# Fitting a nanobody to the strands of FixH

A phenylalanine, with its flat and oily ring, sits in a strand of the FixH protein from Dyadobacter. Other strand residues and glutamate-rich loops complete the site that this nanobody faces.

Target sequence: MTYQPNSQQVTFVLPMYFTKAEIVFSKSSKSLENFSFKIVPTSKPVHAISTEILEKGQWLAQLIWSQGKSQFCSEQVIDIN

Starting nanobody: QVQLQESGGGLVQAGESLRLSCAASGGTSSVYIYGWFRQAPGKEREFVASILWSRGRTYAMDFVKGRFTISRDNSKNTLYLQMNSLKPEDTAVYYCAAMRRRGTINVEEDYDYWGQGTQVTVSS

Structures and outcomes here are model predictions, so experiments might show otherwise. Positions are numbered sequentially along each chain, without an antibody numbering scheme. Residues belong to the nanobody unless marked as the target's. Each candidate is built on and compared with the running best, initially the starting nanobody.

## 1. Positions 30 and 105

Problem: In CDR1, S30 has no steady contact. In CDR3, I105 lies against target F35 and F37 and pairs backbones with target S36. What follows from S to G at position 30 and I to Q at position 105?

Solution: The pair is predicted to destabilize the complex severely and is dropped. No reliable binding arrangement emerges, and either change could be responsible.

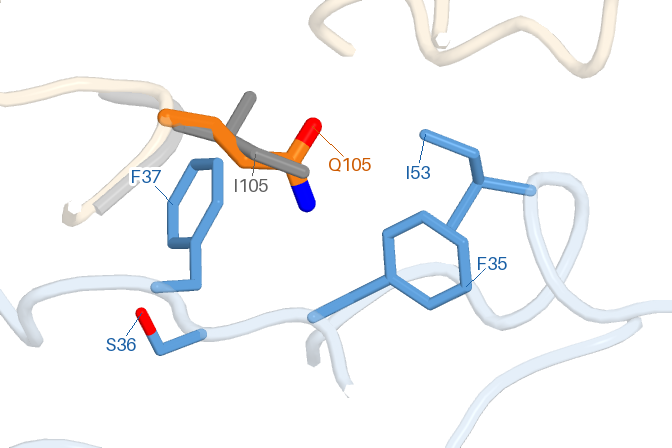
I to Q at position 105 near target F35, S36, F37 and I53, with the old side chain gray, the new one orange and target residues blue. In every panel, a dashed line is a polar contact in that particular model; the discussion ignores those that don't recur across predictions.

## 2. Position 105

Problem: What does I to Q at position 105 do alone, where isoleucine touches target F35 and F37?

Solution: It is expected to reduce affinity sharply and is discarded. The placement is again uncertain. In these surroundings, a polar amide probably substitutes poorly for hydrocarbon against aromatic rings.

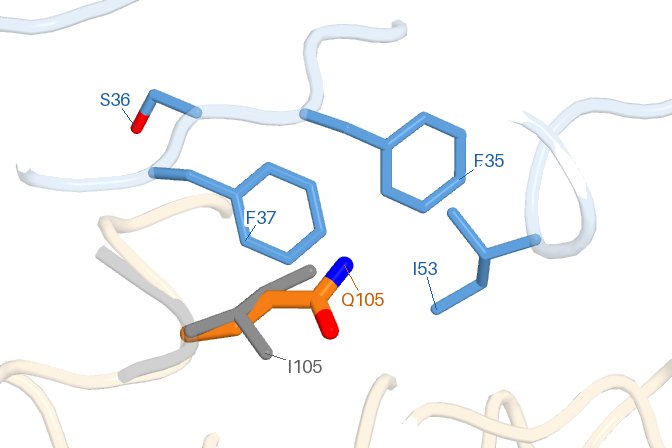
I to Q at position 105 beside target F35, S36, F37 and I53.

## 3. Position 50

Problem: S50 in CDR2 only grazes target I53. How does S to P at position 50 fare?

Solution: Proline is predicted to stabilize the complex and enters the running best. It rests on target I53, while Y32 gains contact with target F35 and Y59 with target E52. Its compact, nonpolar ring likely suits isoleucine better than a hydroxyl does.

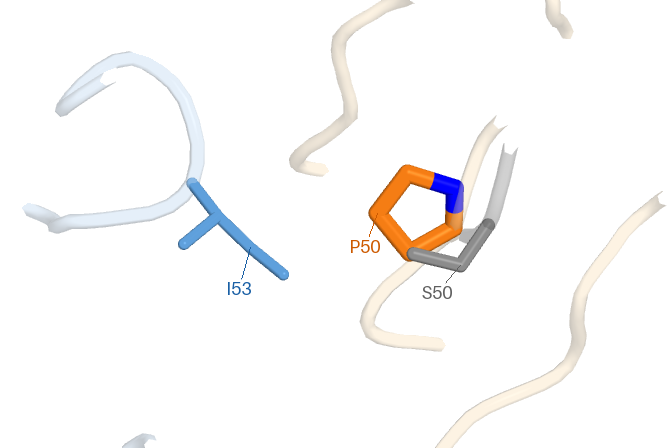
S to P at position 50 beside target I53.

## 4. Positions 103 and 104

Problem: G103 brushes target S36, and T104 lies along target S36, F37 and K38. What happens with G to D at position 103 and T to E at position 104?

Solution: This candidate is predicted to be harmful and is set aside. D103 still makes little contact, while E104 loses target F37 and approaches target E22. Repulsion between like charges may contribute.

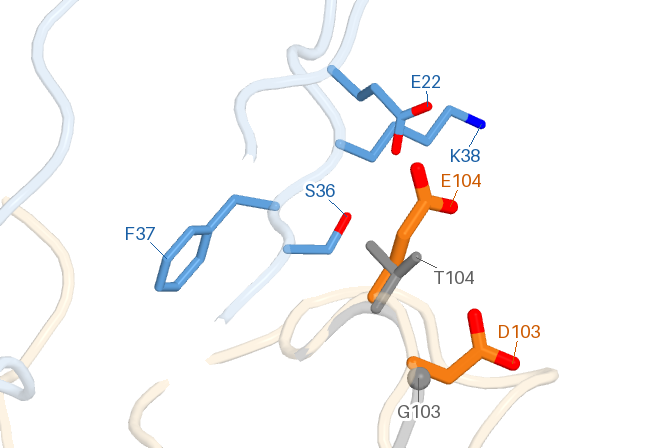
G to D at position 103 and T to E at position 104, with target E22, S36, F37 and K38.

## 5. Positions 50, 57 and 103

Problem: P50 touches target I53, G103 grazes target S36, and R57 lies along target I53 to E55, hydrogen-bonding to that loop's backbone. What comes of P to D at position 50, R to T at position 57 and G to F at position 103?

Solution: A large drop in affinity is expected, so none is kept. The model finds no dependable fit. Charge beside target I53 or the loss of arginine's reach could each be costly.

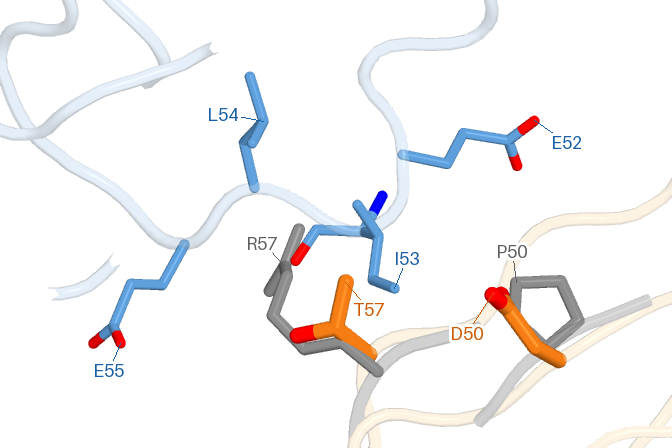
R to T at position 57 and P to D at position 50, overlaid on the earlier pose, with target E52, I53, L54 and E55.

## 6. Positions 52 and 105

Problem: L52 in CDR2 contacts target F35 and I53, and I105 contacts target F35 and F37. What is the effect of L to H at position 52 with I to Q at position 105?

Solution: Together they are expected to enhance affinity, and both carry forward. H52 keeps leucine's partners. Q105 touches target F37, retains the backbone pairing and adds a hydrogen bond to the backbone of target S36. G103 and T104 also bond to that serine, although Y59 leaves target F37. Since glutamine was predicted to be harmful earlier, its value seems to depend on H52, P50 or both.

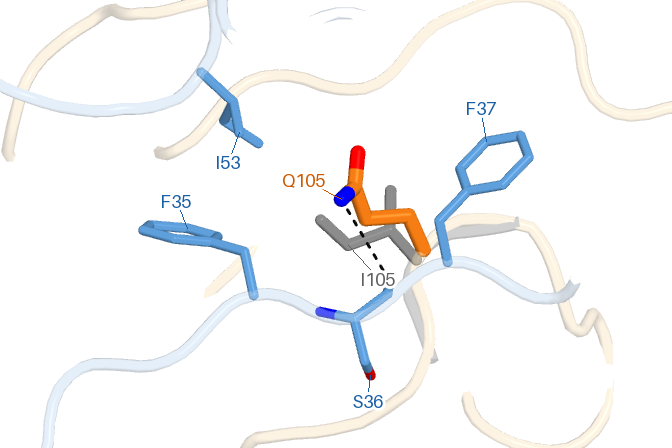
I to Q at position 105, shown with target F35, S36, F37 and I53.

## 7. Positions 104 and 105

Problem: T104 and Q105 both bond to target S36 and touch target F37; T104 also touches target K38. What about T to S at position 104 and Q to I at position 105?

Solution: The candidate is predicted to destabilize the complex and is not adopted. I105 regains target F35 but cannot form glutamine's extra bond. S104 keeps its bond but loses its packing, and framework F47 and M61 leave target F37. These losses probably outweigh the gains.

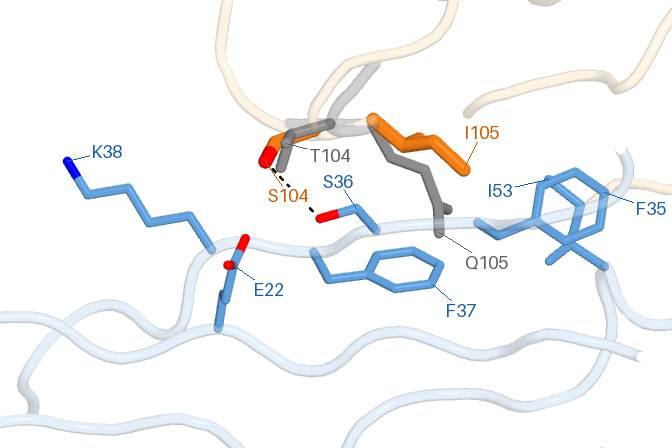
Q to I at position 105 and T to S at position 104, with target E22, F35, S36, F37, K38 and I53.

## 8. Positions 31 and 58

Problem: V31 has no lasting contact, and T58 skims target E52. Where do V to I at position 31 and T to S at position 58 lead?

Solution: They are predicted to be harmless but bring no clear gain, so the running best stands. Both remain peripheral, which likely explains the tolerance. T104 trades its bond to target S36 for packing.

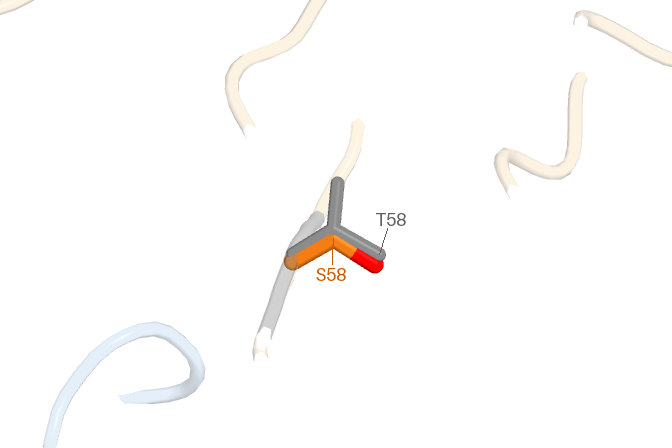
T to S at position 58, with no target residue close enough to draw.

## 9. Positions 32 and 102

Problem: Y32 touches target F35 and bonds to the backbone of target N34. R102 lies against target L32 and bonds to its backbone. How do Y to L at position 32 and R to S at position 102 compare?

Solution: The pair is expected to reduce affinity and is left behind. S102 bonds to the backbone of target N34, but L32 merely brushes target E33. Losing tyrosine's ring and hydroxyl is a plausible cause, though not isolated here.

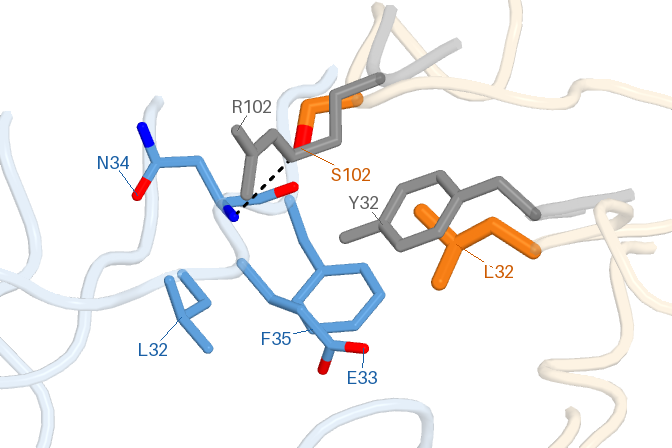
R to S at position 102 and Y to L at position 32, with target L32, E33, N34 and F35.

## 10. Position 50

Problem: P50 rests on target I53. What does P to M at position 50 bring?

Solution: Methionine is predicted to be very harmful, and proline stays. M50 still touches target I53, but Y32 and I33 lose target F35, and Y59 loses target E52. Despite new contacts elsewhere, the longer chain seems to disturb its neighbors, suggesting that shape matters as well as oiliness.

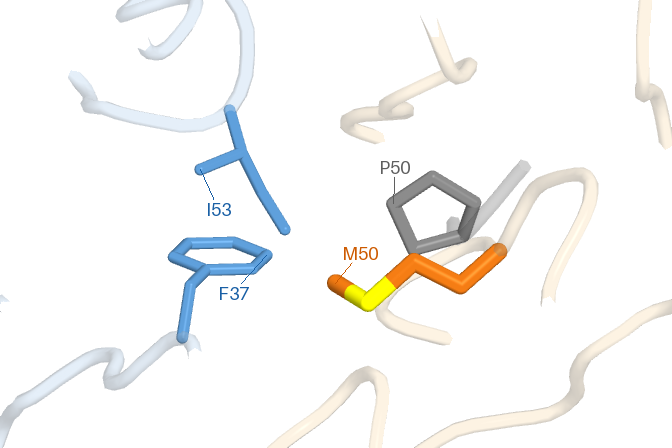
P to M at position 50, with target F37 and I53.

## 11. Position 32

Problem: Y32 bridges target N34 and F35. What results from Y to A at position 32?

Solution: Affinity is expected to fall steeply, and the change is rejected. A32 makes no steady contact, and R102 newly touching target E33 apparently cannot compensate. A methyl group offers neither tyrosine's reach nor its hydroxyl.

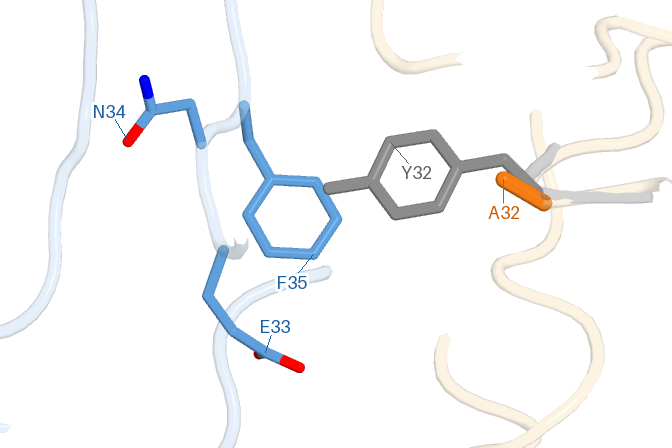
Y to A at position 32, with target E33, N34 and F35.

## 12. Position 59

Problem: Y59 in CDR2 covers target S50, E52 and I53. How does the complex respond to Y to T at position 59?

Solution: Strong destabilization is predicted, so tyrosine remains. T59 reaches only target E52. F47 and M61 lose target F37, and R55 loses its salt bridge to target E55. The broad ring probably supports packing beyond its own contacts.

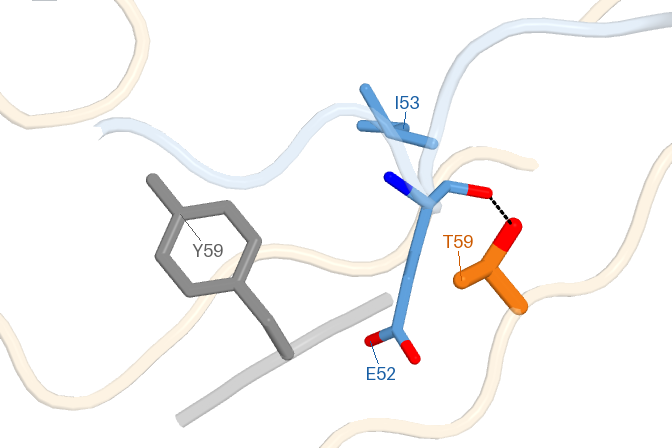
Y to T at position 59, with the old binder overlaid on the new pose, beside target E52 and I53.

## 13. Positions 58, 59 and 106

Problem: T58 skims target E52, and Y59 spans target S50, E52 and I53. N106 touches target F37 and K38, bonding to the lysine's backbone. What follows T to H at position 58, Y to N at position 59 and N to V at position 106?

Solution: This candidate is expected to reduce affinity greatly and goes no further. Its placement is unreliable. Losing the ring at 59 is one suspect, and valine's lack of a hydrogen-bonding side chain is another.

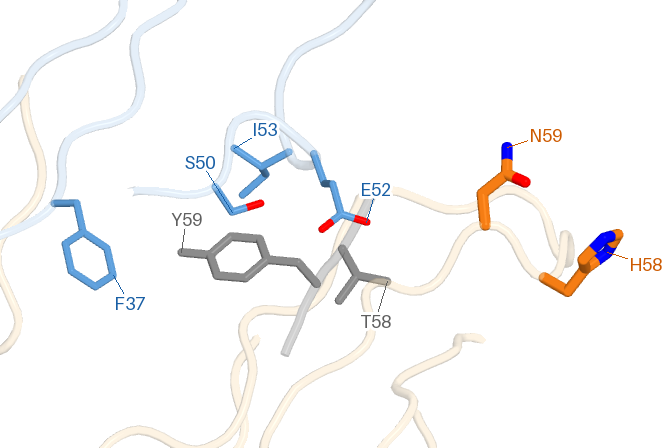
Y to N at position 59 and T to H at position 58, overlaid on the earlier pose, with target F37, S50, E52 and I53.

## 14. Positions 32 and 106

Problem: Y32 and N106 bond to the backbone of target N34 and K38, respectively. What happens with Y to S at position 32 and N to Y at position 106?

Solution: The pair is predicted to be very harmful and is dropped. No convincing arrangement appears. Serine is probably too short, and tyrosine may be too bulky at 106.

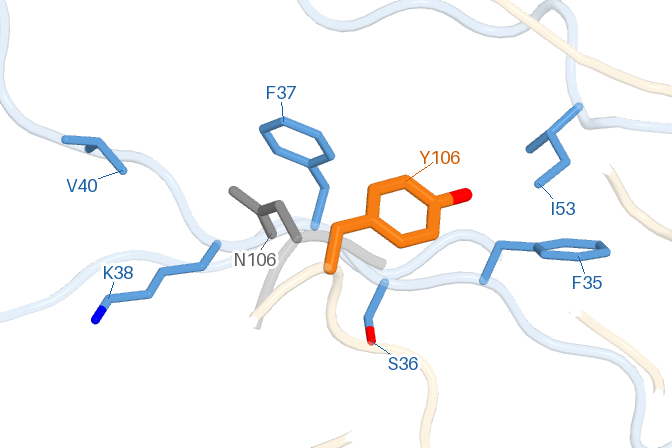
N to Y at position 106, overlaid on the earlier pose, with target F35, S36, F37, K38, V40 and I53.

## 15. Positions 50, 104 and 105

Problem: P50 contacts target I53, while T104 and Q105 bond to target S36 and touch target F37. What comes of P to S at position 50, T to K at position 104 and Q to L at position 105?

Solution: They are predicted to destabilize the complex heavily, and none survives. K104 forms a salt bridge with target E22, and L105 touches target F35 and F37. However, S50 hardly reaches target I53, side-chain bonds to target S36 vanish, and F47 and M61 leave target F37. A new charge pair apparently cannot repay those losses.

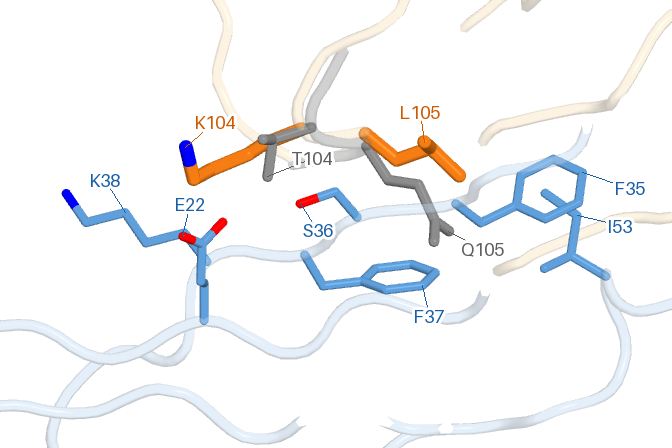
T to K at position 104 and Q to L at position 105, with target E22, F35, S36, F37, K38 and I53.

## 16. Positions 59, 104 and 106

Problem: Y59 covers target S50, E52 and I53, while T104 and N106 touch target F37 and K38. What about Y to F at position 59, T to N at position 104 and N to D at position 106?

Solution: A major loss of affinity is expected, leaving the running best unchanged. Without a trustworthy structure, contacts cannot explain why these modest changes cost so much.

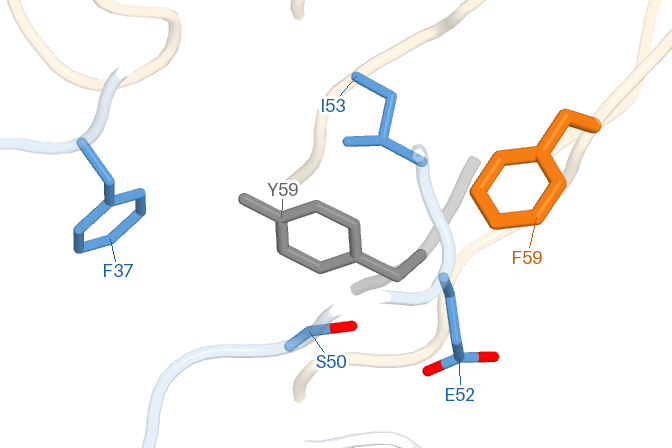
Y to F at position 59, overlaid on the earlier pose, with target F37, S50, E52 and I53.

## 17. Positions 34, 58 and 102

Problem: Y34 has no steady contact, T58 skims target E52, and R102 bonds to the backbone of target L32. How do Y to M at position 34, T to S at position 58 and R to P at position 102 fare?

Solution: The combination is predicted to be helpful and becomes the running best. M34 makes no steady contact, S58 grazes target E52 and I53, and P102 brushes target N34. These contacts do not explain the gain. Proline might stiffen CDR3, but no single change can be credited.

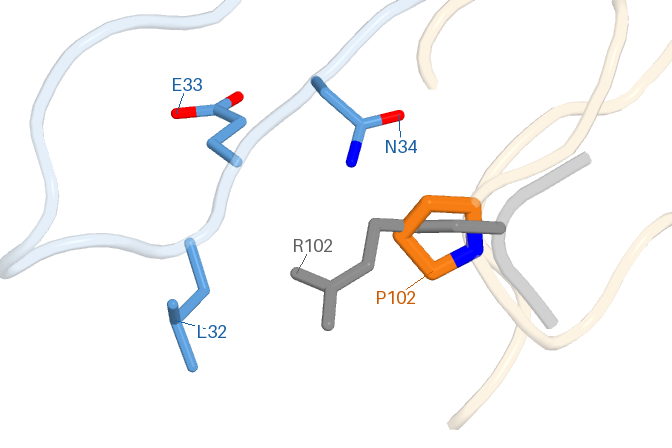
R to P at position 102, with target L32, E33 and N34.

## 18. Position 32

Problem: Y32 still engages target N34 and F35. What does Y to I at position 32 do?

Solution: It is expected to reduce affinity, so tyrosine stays. I32 has no lasting contact, and Q105 replaces H52 against target I53. Hydrophobicity alone seems insufficient here.

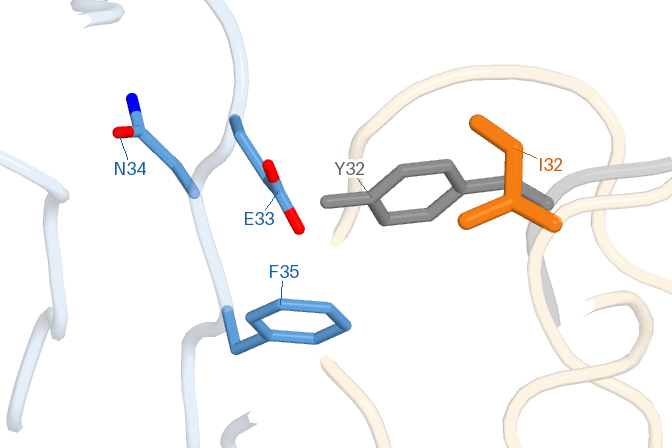
Y to I at position 32, with target E33, N34 and F35.

## What the predictions favor

Candidate 17 is the overall best, with a confidently modelled interface and much higher expected affinity than the start. It carries M34, P50, H52, S58, P102 and Q105.

Final nanobody: QVQLQESGGGLVQAGESLRLSCAASGGTSSVYIMGWFRQAPGKEREFVAPIHWSRGRSYAMDFVKGRFTISRDNSKNTLYLQMNSLKPEDTAVYYCAAMRRPGTQNVEEDYDYWGQGTQVTVSS

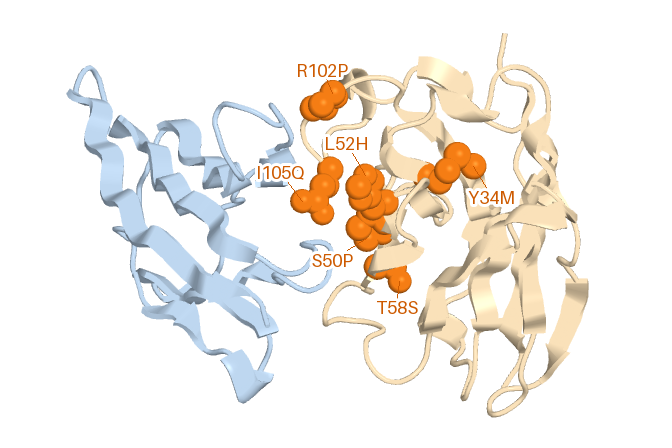
The final complex, with the target pale blue, the binder pale orange and side chains that differ from the start as orange spheres.

The predictions favor covering target F35, F37 and I53 while hydrogen-bonding to nearby backbone. Position 32 suits tyrosine's ring and hydroxyl, position 59 a broad tyrosine, and position 50 a compact proline. With that proline, H52 and Q105 are favored as a pair. T104 and N106 supply small polar side chains along target S36 to K38, while F47 and M61 cover target F37. At the acidic loop, R55 and K65 pair with target E55 and E52, and R57 bonds to backbone, though none is tested alone.

The predictions discourage shrinking either tyrosine, putting a long chain at position 50, and probably placing negative charge near target E22. They also caution against trading established packing for a new salt bridge, or judging a change apart from its neighbors.